Antibody Fv variants against a bacterial DUF6953 family protein

Target, a bacterial DUF6953 family protein: MTTAAVAEWMLAQVRERGMLEQEVAVYAIFRQFGAEFTYTNENGSPAIARPVLNAFKRLSGDEVVWSRADRSWRLREHYDRVGRQQE

Starting Fv, numbered sequentially along each chain: VH: EVQLVESGGGLVKPGGSLRLSCAASGFTVSEYEMHWVRQAPGKGLEWVSSIAQGGIFIYYADSVKGRFTISRDNSGNSLFLQMNSLRVEDTAVYYCARETARRTETGYDNYIDNWGQGTLVTVSS VL: QSVLTQTPSASGTPGQRVTISCSGSRSIIGNNPVYWFQQFPGAAPQLLIYRNDIRFSGVPARFSGSKSDTSASLAISGLRSEDEAHYYCAALDLSRHRYVFGGGTKVTVL

Predicted complex (target, then binder):
Amino acid sequence: MTTAAVAEWMLAQVRERGMLEQEVAVYAIFRQFGAEFTYTNENGSPAIARPVLNAFKRLSGDEVVWSRADRSWRLREHYDRVGRQQE
Amino acid sequence: EVQLVESGGGLVKPGGSLRLSCAASGFTVSEYEMHWVRQAPGKGLEWVSSIAQGGIFIYYADSVKGRFTISRDNSGNSLFLQMNSLRVEDTAVYYCARETARRTETGYDNYIDNWGQGTLVTVSS
Amino acid sequence: QSVLTQTPSASGTPGQRVTISCSGSRSIIGNNPVYWFQQFPGAAPQLLIYRNDIRFSGVPARFSGSKSDTSASLAISGLRSEDEAHYYCAALDLSRHRYVFGGGTKVTVL
């Protein structure tokens, strides 16, 4: 079980479903890959481990964007601005 | 031997409260994801709530959210369901269930492998 | 009410094969492991099948599971009188963080 395997799973979810909510992803990662790929952040909320997020960013490249408003990853659209972060 | 024993069911009027308990033996409750699942008389199974190992992930069915609270007591090795603002449609046998995470080559398989015998909650005027 | 739909009943004579179906969306059945539970009258449910087609410990080989993108099936080959029970499919609905159960199928042995 590796950060690369978790990142590949995340990318597959975005491709299959069109989007992946962070709250859905963190619980699914915890269940399917184990607690080592998650942590409790400063606010007491569960979060995805940084090595996983870094691997996911490298793997998904320009195909995937982060929607701040929806707190989710989705496929890039032609109207998106340059970069990963979107409104 | 793994065992789960529910208690605390009974007759209560609409708007009332009950607290269900599930005593576990043969395993440590905090190491497993635990569930409440209910079954209305003559009806099918309905998932109610879960608490994951470590206690961070807690979820509820929409029909009970805001009214029911799942919790556990690690010293007493027990799971609880606090049920407030009870409604007639909450009438059911309530089961406590354990979910095991079995290690695989690529991660974990998760499955509910043990159930208690249930406790009946009747909500009636 | 159910995201997973099962026919309410099925029947067969001893020795026959009975198949129980469970229908749902690709996002539920296609994308998630499916489970099967057996429930005898007056008893708690018991796990039969997890991860679509893997028999739980102690479950006889005559029980088998399979699925496609929108449907799952439980087959009982060599039907026996002791198989008379209710059978439920289940899956985890990731978007709602909850298990969903089918409505159940009563198997009658004639």
């Amino acid at each position: 079980m590796t950060t690369a395997a978790v990142a590949e799973w995340m990318l597959a979810q975005v491709r299959e479903r069109g989007m992946l909510e962070q709250e859905v992803a963190v619980y699914a990662i915890f269940r399917q890959f184990g607690a080592e790929f998650t942590y409790t952040n400063e606010n007491g909320s569960p979060a995805i481990a940084r090595p996983v997020l870094n691997a996911f960013k490298r793997l998904s490249g320009d195909e995937v964007v982060w929607s701040r408003a929806d707190r989710s990853w989705r496929l890039r659209e032609h109207y998106d601005r340059v970069g990963r972060q979107q409104e | 031997e793994v065992q789960l024993v529910e208690s605390g069911g009974g007759l209560v009027k609409p708007g009332g409260s009950l607290r269900l308990s599930c005593a576990a033996s043969g395993f440590t409750v905090s190491e497993y994801e635990m569930h409440w699942v209910r079954q209305a008389p003559g009806k099918g199974l309905e998932w109610v709530s879960s608490i994951a190992q470590g206690g961070i992930f807690i979820y509820y069915a929409d029909s009970v959210k805001g009214r029911f609270t799942i919790s556990r007591d690690n010293s007493g090795n027990s799971l609880f369901l606090q049920m407030n603002s009870l409604r007639v449609e909450d009438t059911a046998v309530y089961y406590c269930a354990r979910e095991t995470a079995r290690r695989t080559e690529t991660g974990y398989d998760n499955y509910i492998d043990n159930w208690g015998q249930g406790t009946l909650v009747t909500v009636s005027s | 009410q159910s995201v997973l739909t099962q026919t309410p009943s099925a029947s067969g004579t001893p020795g026959q094969r009975v198949t129980i179906s469970c229908s749902g969306s690709r996002s539920i059945i296609g994308n998630n492991p499916v489970y099967w539970f057996q429930q005898f009258p007056g008893a708690a449910p018991q796990l039969l099948i997890y991860r679509n087609d893997i028999r739980f410990s102690g479950v006889p080989a005559r029980f088998s599971g399979s699925k496609s993108d929108t449907s799952a099936s439980l087959a009982i080959s060599g039907l026996r009188s002791e198989d008379e029970a209710h059978y439920y499919c289940a899956a985890l609905d990731l978007s709602r963080h909850r298990y969903v159960f089918g409505g159940g199928t009563k198997v009658t042995v004639l």

All structures here are predicted, and every binding outcome is computed from them rather than measured.

Q: What happens with heavy-chain E99K, in CDR-H3?

A: Predicted affinity is far lower. In the starting design, heavy-chain Glu99 forms a salt bridge with target Arg31; with lysine, the antibody cannot be placed reliably. A likely reason is that the mutation turns an attraction into a repulsion between positive charges. The starting design remains the incumbent, the best so far and the parent of the next variant.

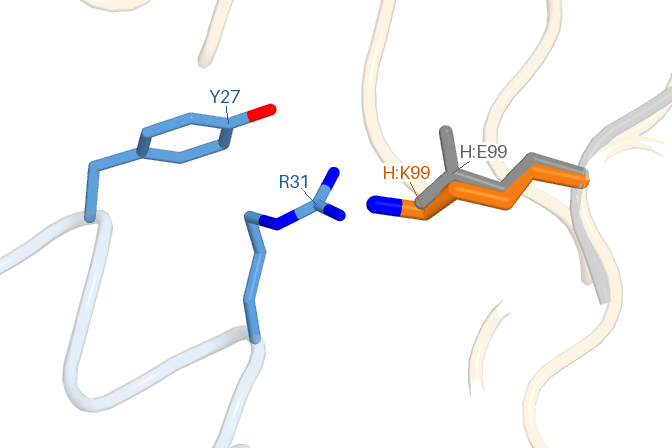
Heavy-chain E99K is overlaid on the earlier pose near target Tyr27 and Arg31, with the old side chain gray, the new one orange and target residues blue. Only one of the repeated predictions is pictured each time, with dashes for its possible hydrogen bonds; the description keeps to bonds found in a majority of the models.

Q: How does heavy-chain E31D/G107T fare together with light-chain S95G?

A: It is strongly disfavored by the calculation. Heavy-chain Glu31 has no stable contact, heavy-chain Gly107 only grazes target Met1 and Gln32, and light-chain Ser95 brushes target Val24. The variant has no dependable binding geometry, and these marginal contacts do not explain why.

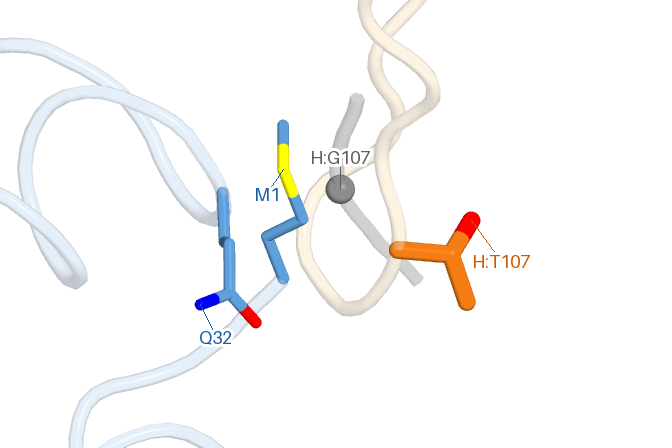
Heavy-chain G107T is overlaid on the earlier pose beside target Met1 and Gln32.

Q: What does heavy-chain N110H do in CDR-H3?

A: The predicted effect is positive, and this variant becomes the incumbent. Both asparagine and histidine lie against target Arg31 and hydrogen-bond to its backbone. The larger, flat ring may fit there better while keeping the bond, although the contacts themselves show no difference.

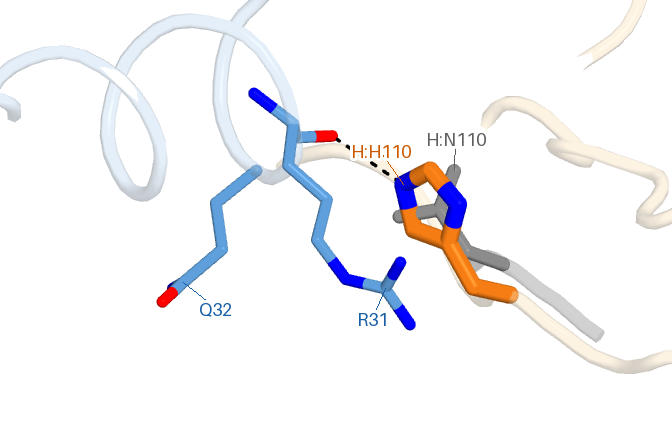
Heavy-chain N110H is shown with target Arg31 and Gln32.

Q: What follows from heavy-chain I56A/G107Q with light-chain H97R?

A: Predicted affinity is much lower, so the incumbent stays. Before the change, heavy-chain Ile56 rests on target Pro46, heavy-chain Gly107 is peripheral, and light-chain His97 lies against target Val24 and Tyr27. Afterward, no trustworthy complex emerges. Trimming a hydrophobic contact or putting a charge beside nonpolar surface could each be costly, but neither is tested alone.

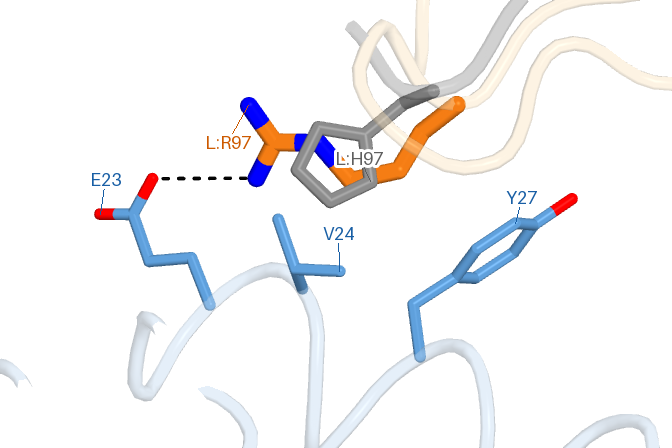
Light-chain H97R is shown with target Glu23, Val24 and Tyr27.

Q: And light-chain H97F, at that same CDR-L3 position?

A: The predicted effect is about neutral, and the mutation is not adopted. Phenylalanine keeps the contacts with target Val24 and Tyr27 and also reaches Glu23, while light-chain Tyr99 loses its hydrogen bond to target Arg31. This patch of helix seems to accept a nonpolar ring as readily as histidine.

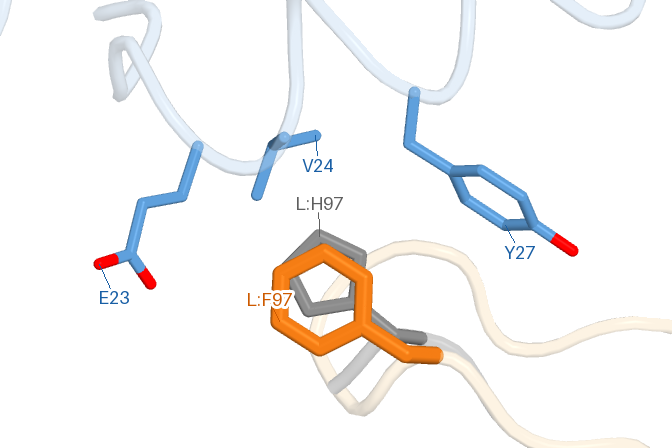
Light-chain H97F appears beside target Glu23, Val24 and Tyr27.

Q: What comes of heavy-chain Y59V/Y108I plus light-chain N32Q?

A: Predicted affinity is essentially unchanged, and the incumbent stands. Heavy-chain Val59 loses the tyrosine's contact with target Tyr27, and light-chain Gln32 gives up a faint touch on target Arg17. Heavy-chain Ile108 preserves the backbone-to-backbone hydrogen bond with target Gln32, which needs no particular side chain, and contacts target Met1, Arg31, Gln32 and Phe33.

Elsewhere, heavy-chain Ala52 and Ile56 meet target Phe30, and heavy-chain Arg103 bonds to the backbone of target Phe33. Heavy-chain Glu33 loses its hydrogen bond to target Tyr27, and light-chain His97 leaves target Val24. The gains and losses may cancel.

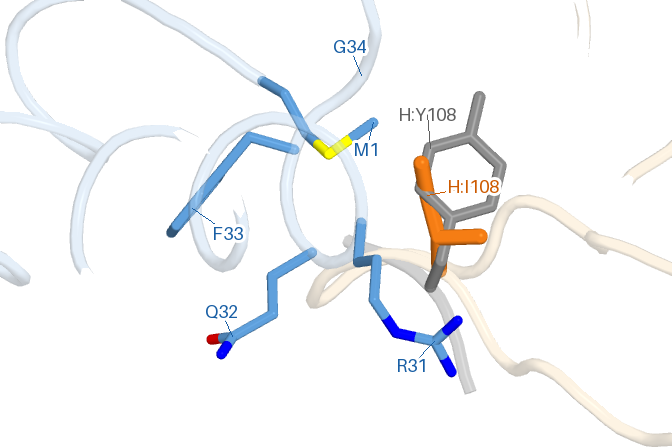
Heavy-chain Y108I is shown among target Met1, Arg31, Gln32, Phe33 and Gly34.

Q: How does the calculation treat heavy-chain F57V/E99H with light-chain Y35F?

A: The variant is heavily disfavored and has no reliable placement. In the incumbent, heavy-chain Phe57 nestles among target Val26, Tyr27, Phe30 and Pro46, a hydrophobic patch that valine may be too small to cover. Histidine, usually uncharged, is a poor substitute for heavy-chain Glu99 in its salt bridge to target Arg31. Light-chain Tyr35 only skims that arginine, so the heavy-chain mutations are the likelier causes.

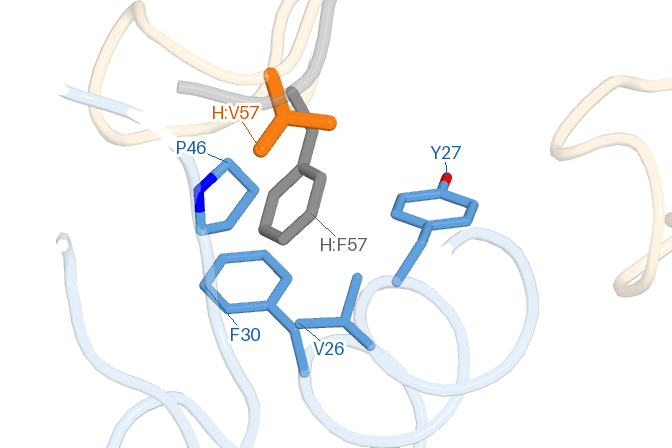
Heavy-chain F57V is overlaid on the earlier pose with target Val26, Tyr27, Phe30 and Pro46.

Q: What about heavy-chain Q53E/F57M, in CDR-H2, with light-chain Y99E?

A: The predicted effect is strongly negative. Yet heavy-chain Glu53 still touches target Phe30, heavy-chain Met57 keeps the phenylalanine's partners, and light-chain Glu99 replaces a hydrogen bond to target Arg31 with a salt bridge. The contacts alone do not explain the drop. Losing aromatic rings, or placing a charge against target Phe30, may cost more than the bridge returns.

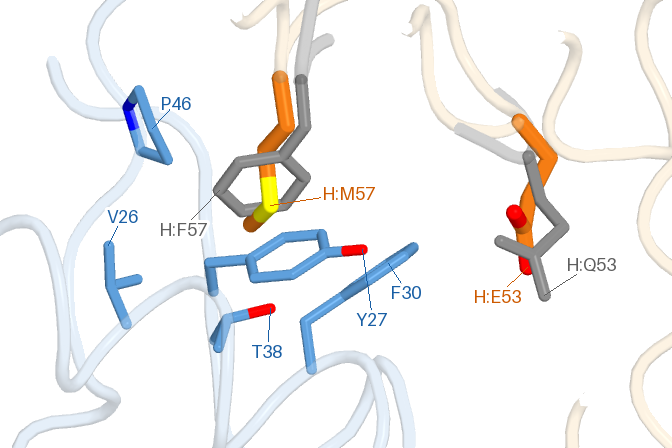
Heavy-chain Q53E/F57M is shown with target Val26, Tyr27, Phe30, Thr38 and Pro46.

Q: Where does heavy-chain E33Y/G107Q with light-chain H97F lead?

A: Predicted affinity is higher, and all three mutations enter the incumbent. In CDR-H1, heavy-chain Glu33 gives up a salt bridge to target Arg31 and a hydrogen bond to target Tyr27; the new tyrosine lies against target Phe30 and Arg31. An aromatic ring can suit both a phenyl group and arginine's flat, charged end. Heavy-chain Gln107 just grazes target Met1, and light-chain Phe97 again covers target Glu23, Val24 and Tyr27.

Other heavy-chain residues gain contacts too: Ile56 meets target Phe30, Tyr59 hydrogen-bonds to target Glu23, and Arg103 forms a salt bridge with target Glu36. Since light-chain H97F alone is neutral, the gain probably needs at least one heavy-chain mutation.

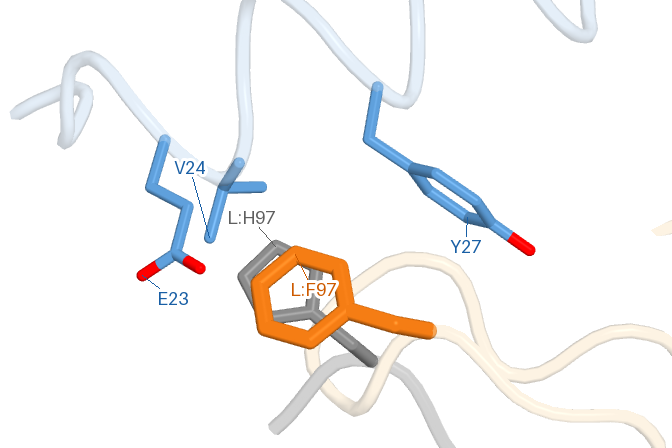
Light-chain H97F is drawn with target Glu23, Val24 and Tyr27.

Q: What is the effect of heavy-chain F57H/R103T with light-chain Y99G?

A: The calculation sharply disfavors it and finds no convincing arrangement. Heavy-chain Phe57 becomes more polar at the hydrophobic patch. Threonine lacks the reach and charge with which heavy-chain Arg103 engages target Glu36 and the backbone of target Phe33, and glycine cannot supply the hydrogen bond from light-chain Tyr99 to target Arg31. Any of these could contribute.

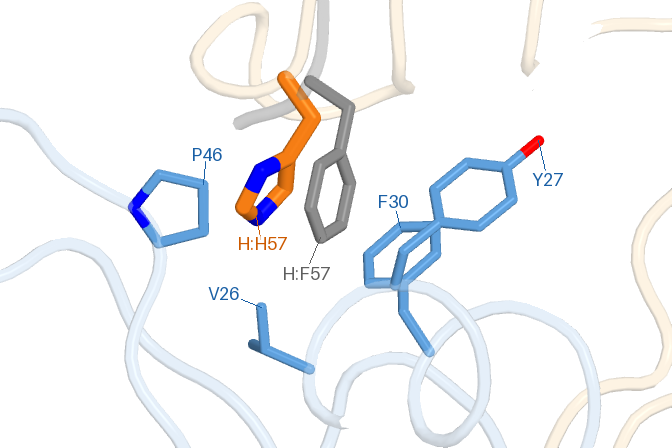
Heavy-chain F57H is overlaid on the earlier pose near target Val26, Tyr27, Phe30 and Pro46.

Q: How does heavy-chain Y33D/Y59H with light-chain L92D compare?

A: Its predicted affinity is far lower. Heavy-chain Tyr33 and light-chain Leu92 both lie against target Arg31, and both aspartates form salt bridges with it instead. Heavy-chain His59 still touches target Tyr27 but lacks the bond to target Glu23. Target Phe30 loses heavy-chain positions 33 and 56, and target Ala28 loses light-chain Leu94. With heavy-chain Glu99 already nearby, extra acids may repel one another and be costly to strip of water.

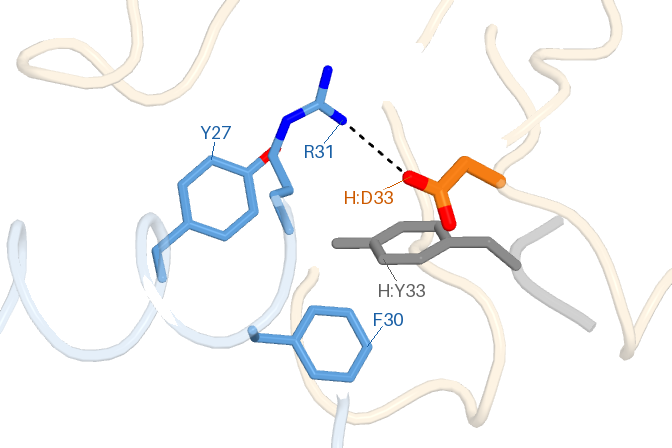
Heavy-chain Y33D is shown with target Tyr27, Phe30 and Arg31.

Q: What does heavy-chain Y32N do in CDR-H1?

A: The calculation has no clear preference, so the incumbent is kept. Neither residue makes a lasting contact with the target, which may explain the tolerance. Light-chain Leu94 loses its contact with target Ala28 at no evident cost.

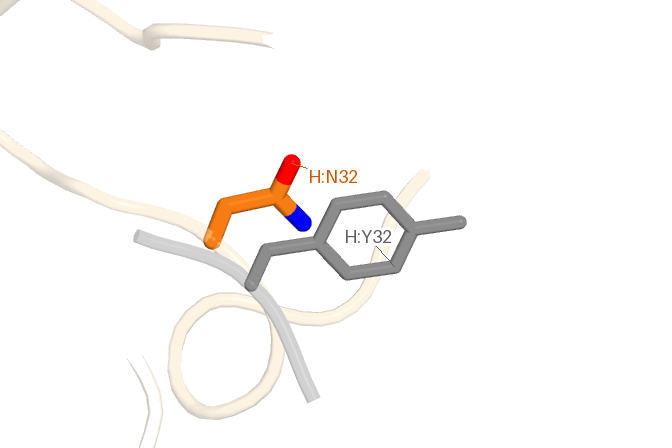
Heavy-chain Y32N is shown with no target residue close enough to draw.

Q: What happens when CDR-L3 takes light-chain L92P/L94N/F97Y?

A: The predicted effect is large and negative. Light-chain Pro92 loses the leucine's contact with target Arg31. Light-chain Leu94 spans target Tyr27, Ala28, Arg31 and Gln32, whereas asparagine reaches only Tyr27. Light-chain Tyr97 keeps the phenylalanine's partners. Heavy-chain Tyr33 and His110 gain hydrogen bonds to target Tyr27 and Arg31 respectively, while heavy-chain Tyr59 loses its bond to target Glu23. Lost leucine packing is a plausible cause, and proline may also distort the loop.

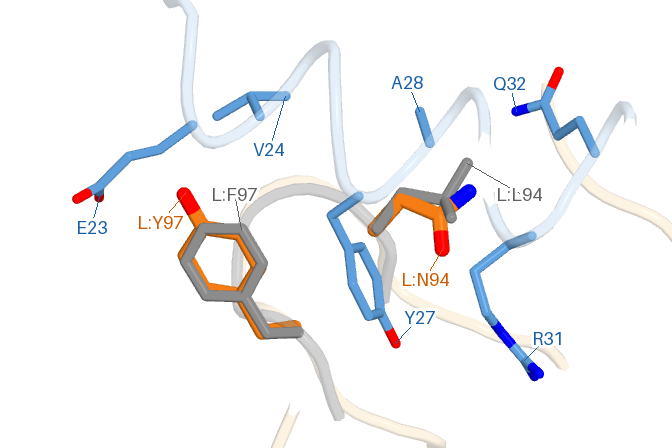
Light-chain L94N/F97Y is shown with target Glu23, Val24, Tyr27, Ala28, Arg31 and Gln32.

Q: And light-chain L92T/S95R/F97R, in the same loop?

A: This variant is strongly disfavored by the calculation. Light-chain Thr92 hydrogen-bonds to target Arg31 in place of the leucine's packing, and touches target Tyr27. Light-chain Arg95 stays marginal, near target Arg17 and Val24. Light-chain Arg97 keeps target Tyr27, leaves target Val24 and forms a salt bridge with target Glu23, which loses its bond to heavy-chain Tyr59. Again, new polar contacts seem not to repay lost nonpolar ones.

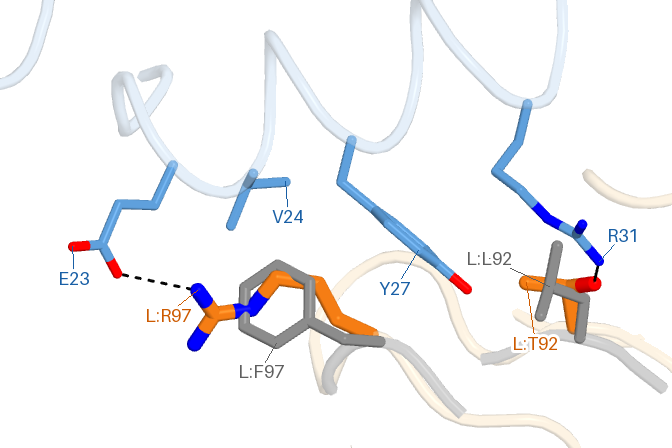
Light-chain L92T/F97R is shown with target Glu23, Val24, Tyr27 and Arg31.

Q: What does the added hydroxyl of heavy-chain F57Y do?

A: Predicted affinity is much lower, and here a single mutation is responsible. Tyrosine retains target Val26, Phe30 and Pro46 but loses target Tyr27. Heavy-chain Ile56, Tyr59 and Arg103 also lose their respective interactions with target Phe30, Glu23 and Glu36. The patch may have no room for a polar hydroxyl, forcing a shift that spreads across the interface.

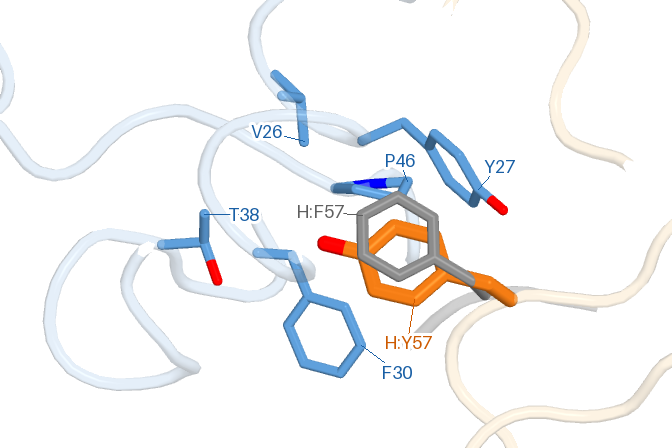
Heavy-chain F57Y is shown with target Val26, Tyr27, Phe30, Thr38 and Pro46.

Q: How does heavy-chain A101S/D109I fare with light-chain N31T?

A: It is favored by the calculation and becomes the incumbent. Neither CDR-H3 position holds a stable target contact before or after, and light-chain Thr31 gains only a glancing touch on target Glu16. Heavy-chain Gln53 even leaves target Phe30, and heavy-chain Ile56 leaves target Pro46. The contacts do not account for the gain; an effect on loop shape is possible.

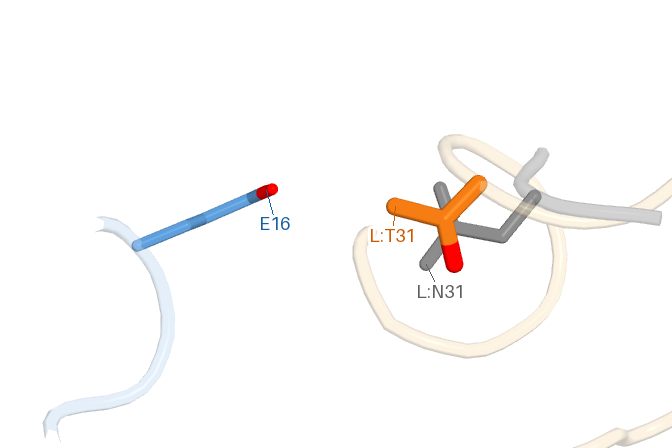
Light-chain N31T is shown beside target Glu16.

The best design overall carries heavy-chain E33Y/A101S/G107Q/D109I/N110H and light-chain N31T/H97F, and its predicted affinity is far higher than that of the start, with a confidently modelled interface.

Its sequence: VH: EVQLVESGGGLVKPGGSLRLSCAASGFTVSEYYMHWVRQAPGKGLEWVSSIAQGGIFIYYADSVKGRFTISRDNSGNSLFLQMNSLRVEDTAVYYCARETSRRTETQYIHYIDNWGQGTLVTVSS VL: QSVLTQTPSASGTPGQRVTISCSGSRSIIGTNPVYWFQQFPGAAPQLLIYRNDIRFSGVPARFSGSKSDTSASLAISGLRSEDEAHYYCAALDLSRFRYVFGGGTKVTVL

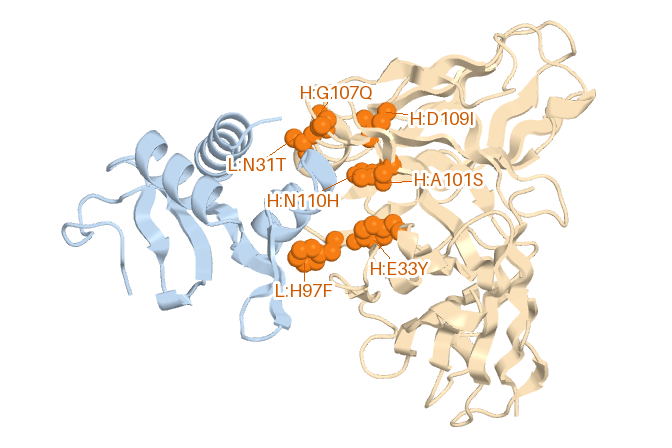
The whole final complex shows the target in pale blue and the binder in pale orange, with side chains that differ from the start as orange spheres.

Against this target, the predictions favor a binder that packs closely along the helical surface from Glu23 to Phe33. The patch of target Val26, Tyr27, Phe30 and Pro46 is best served by phenylalanine at heavy-chain 57. Even tyrosine is strongly disfavored there, and valine, methionine and histidine appear only in disfavored combinations.

Around target Arg31, the favored arrangement is one acid, heavy-chain Glu99, accompanied by the rings of heavy-chain Tyr33 and His110 and the nonpolar light-chain Leu92 and Leu94. A ring at light-chain 97 suits target Val24 and Tyr27. At the edges, heavy-chain Tyr59 and Arg103 pair with target Glu23 and Glu36, and the backbones of heavy-chain 105 and 108 bond to target Met1 and Gln32, though heavy-chain 59 and 108 tolerate aliphatic replacements in one combination.

The predictions argue against a positive charge at heavy-chain 99. On the less direct evidence of combined mutations, they also argue against crowding acids around target Arg31, placing arginine at light-chain 97, and trading the leucine and aromatic packing for extra salt bridges or hydrogen bonds.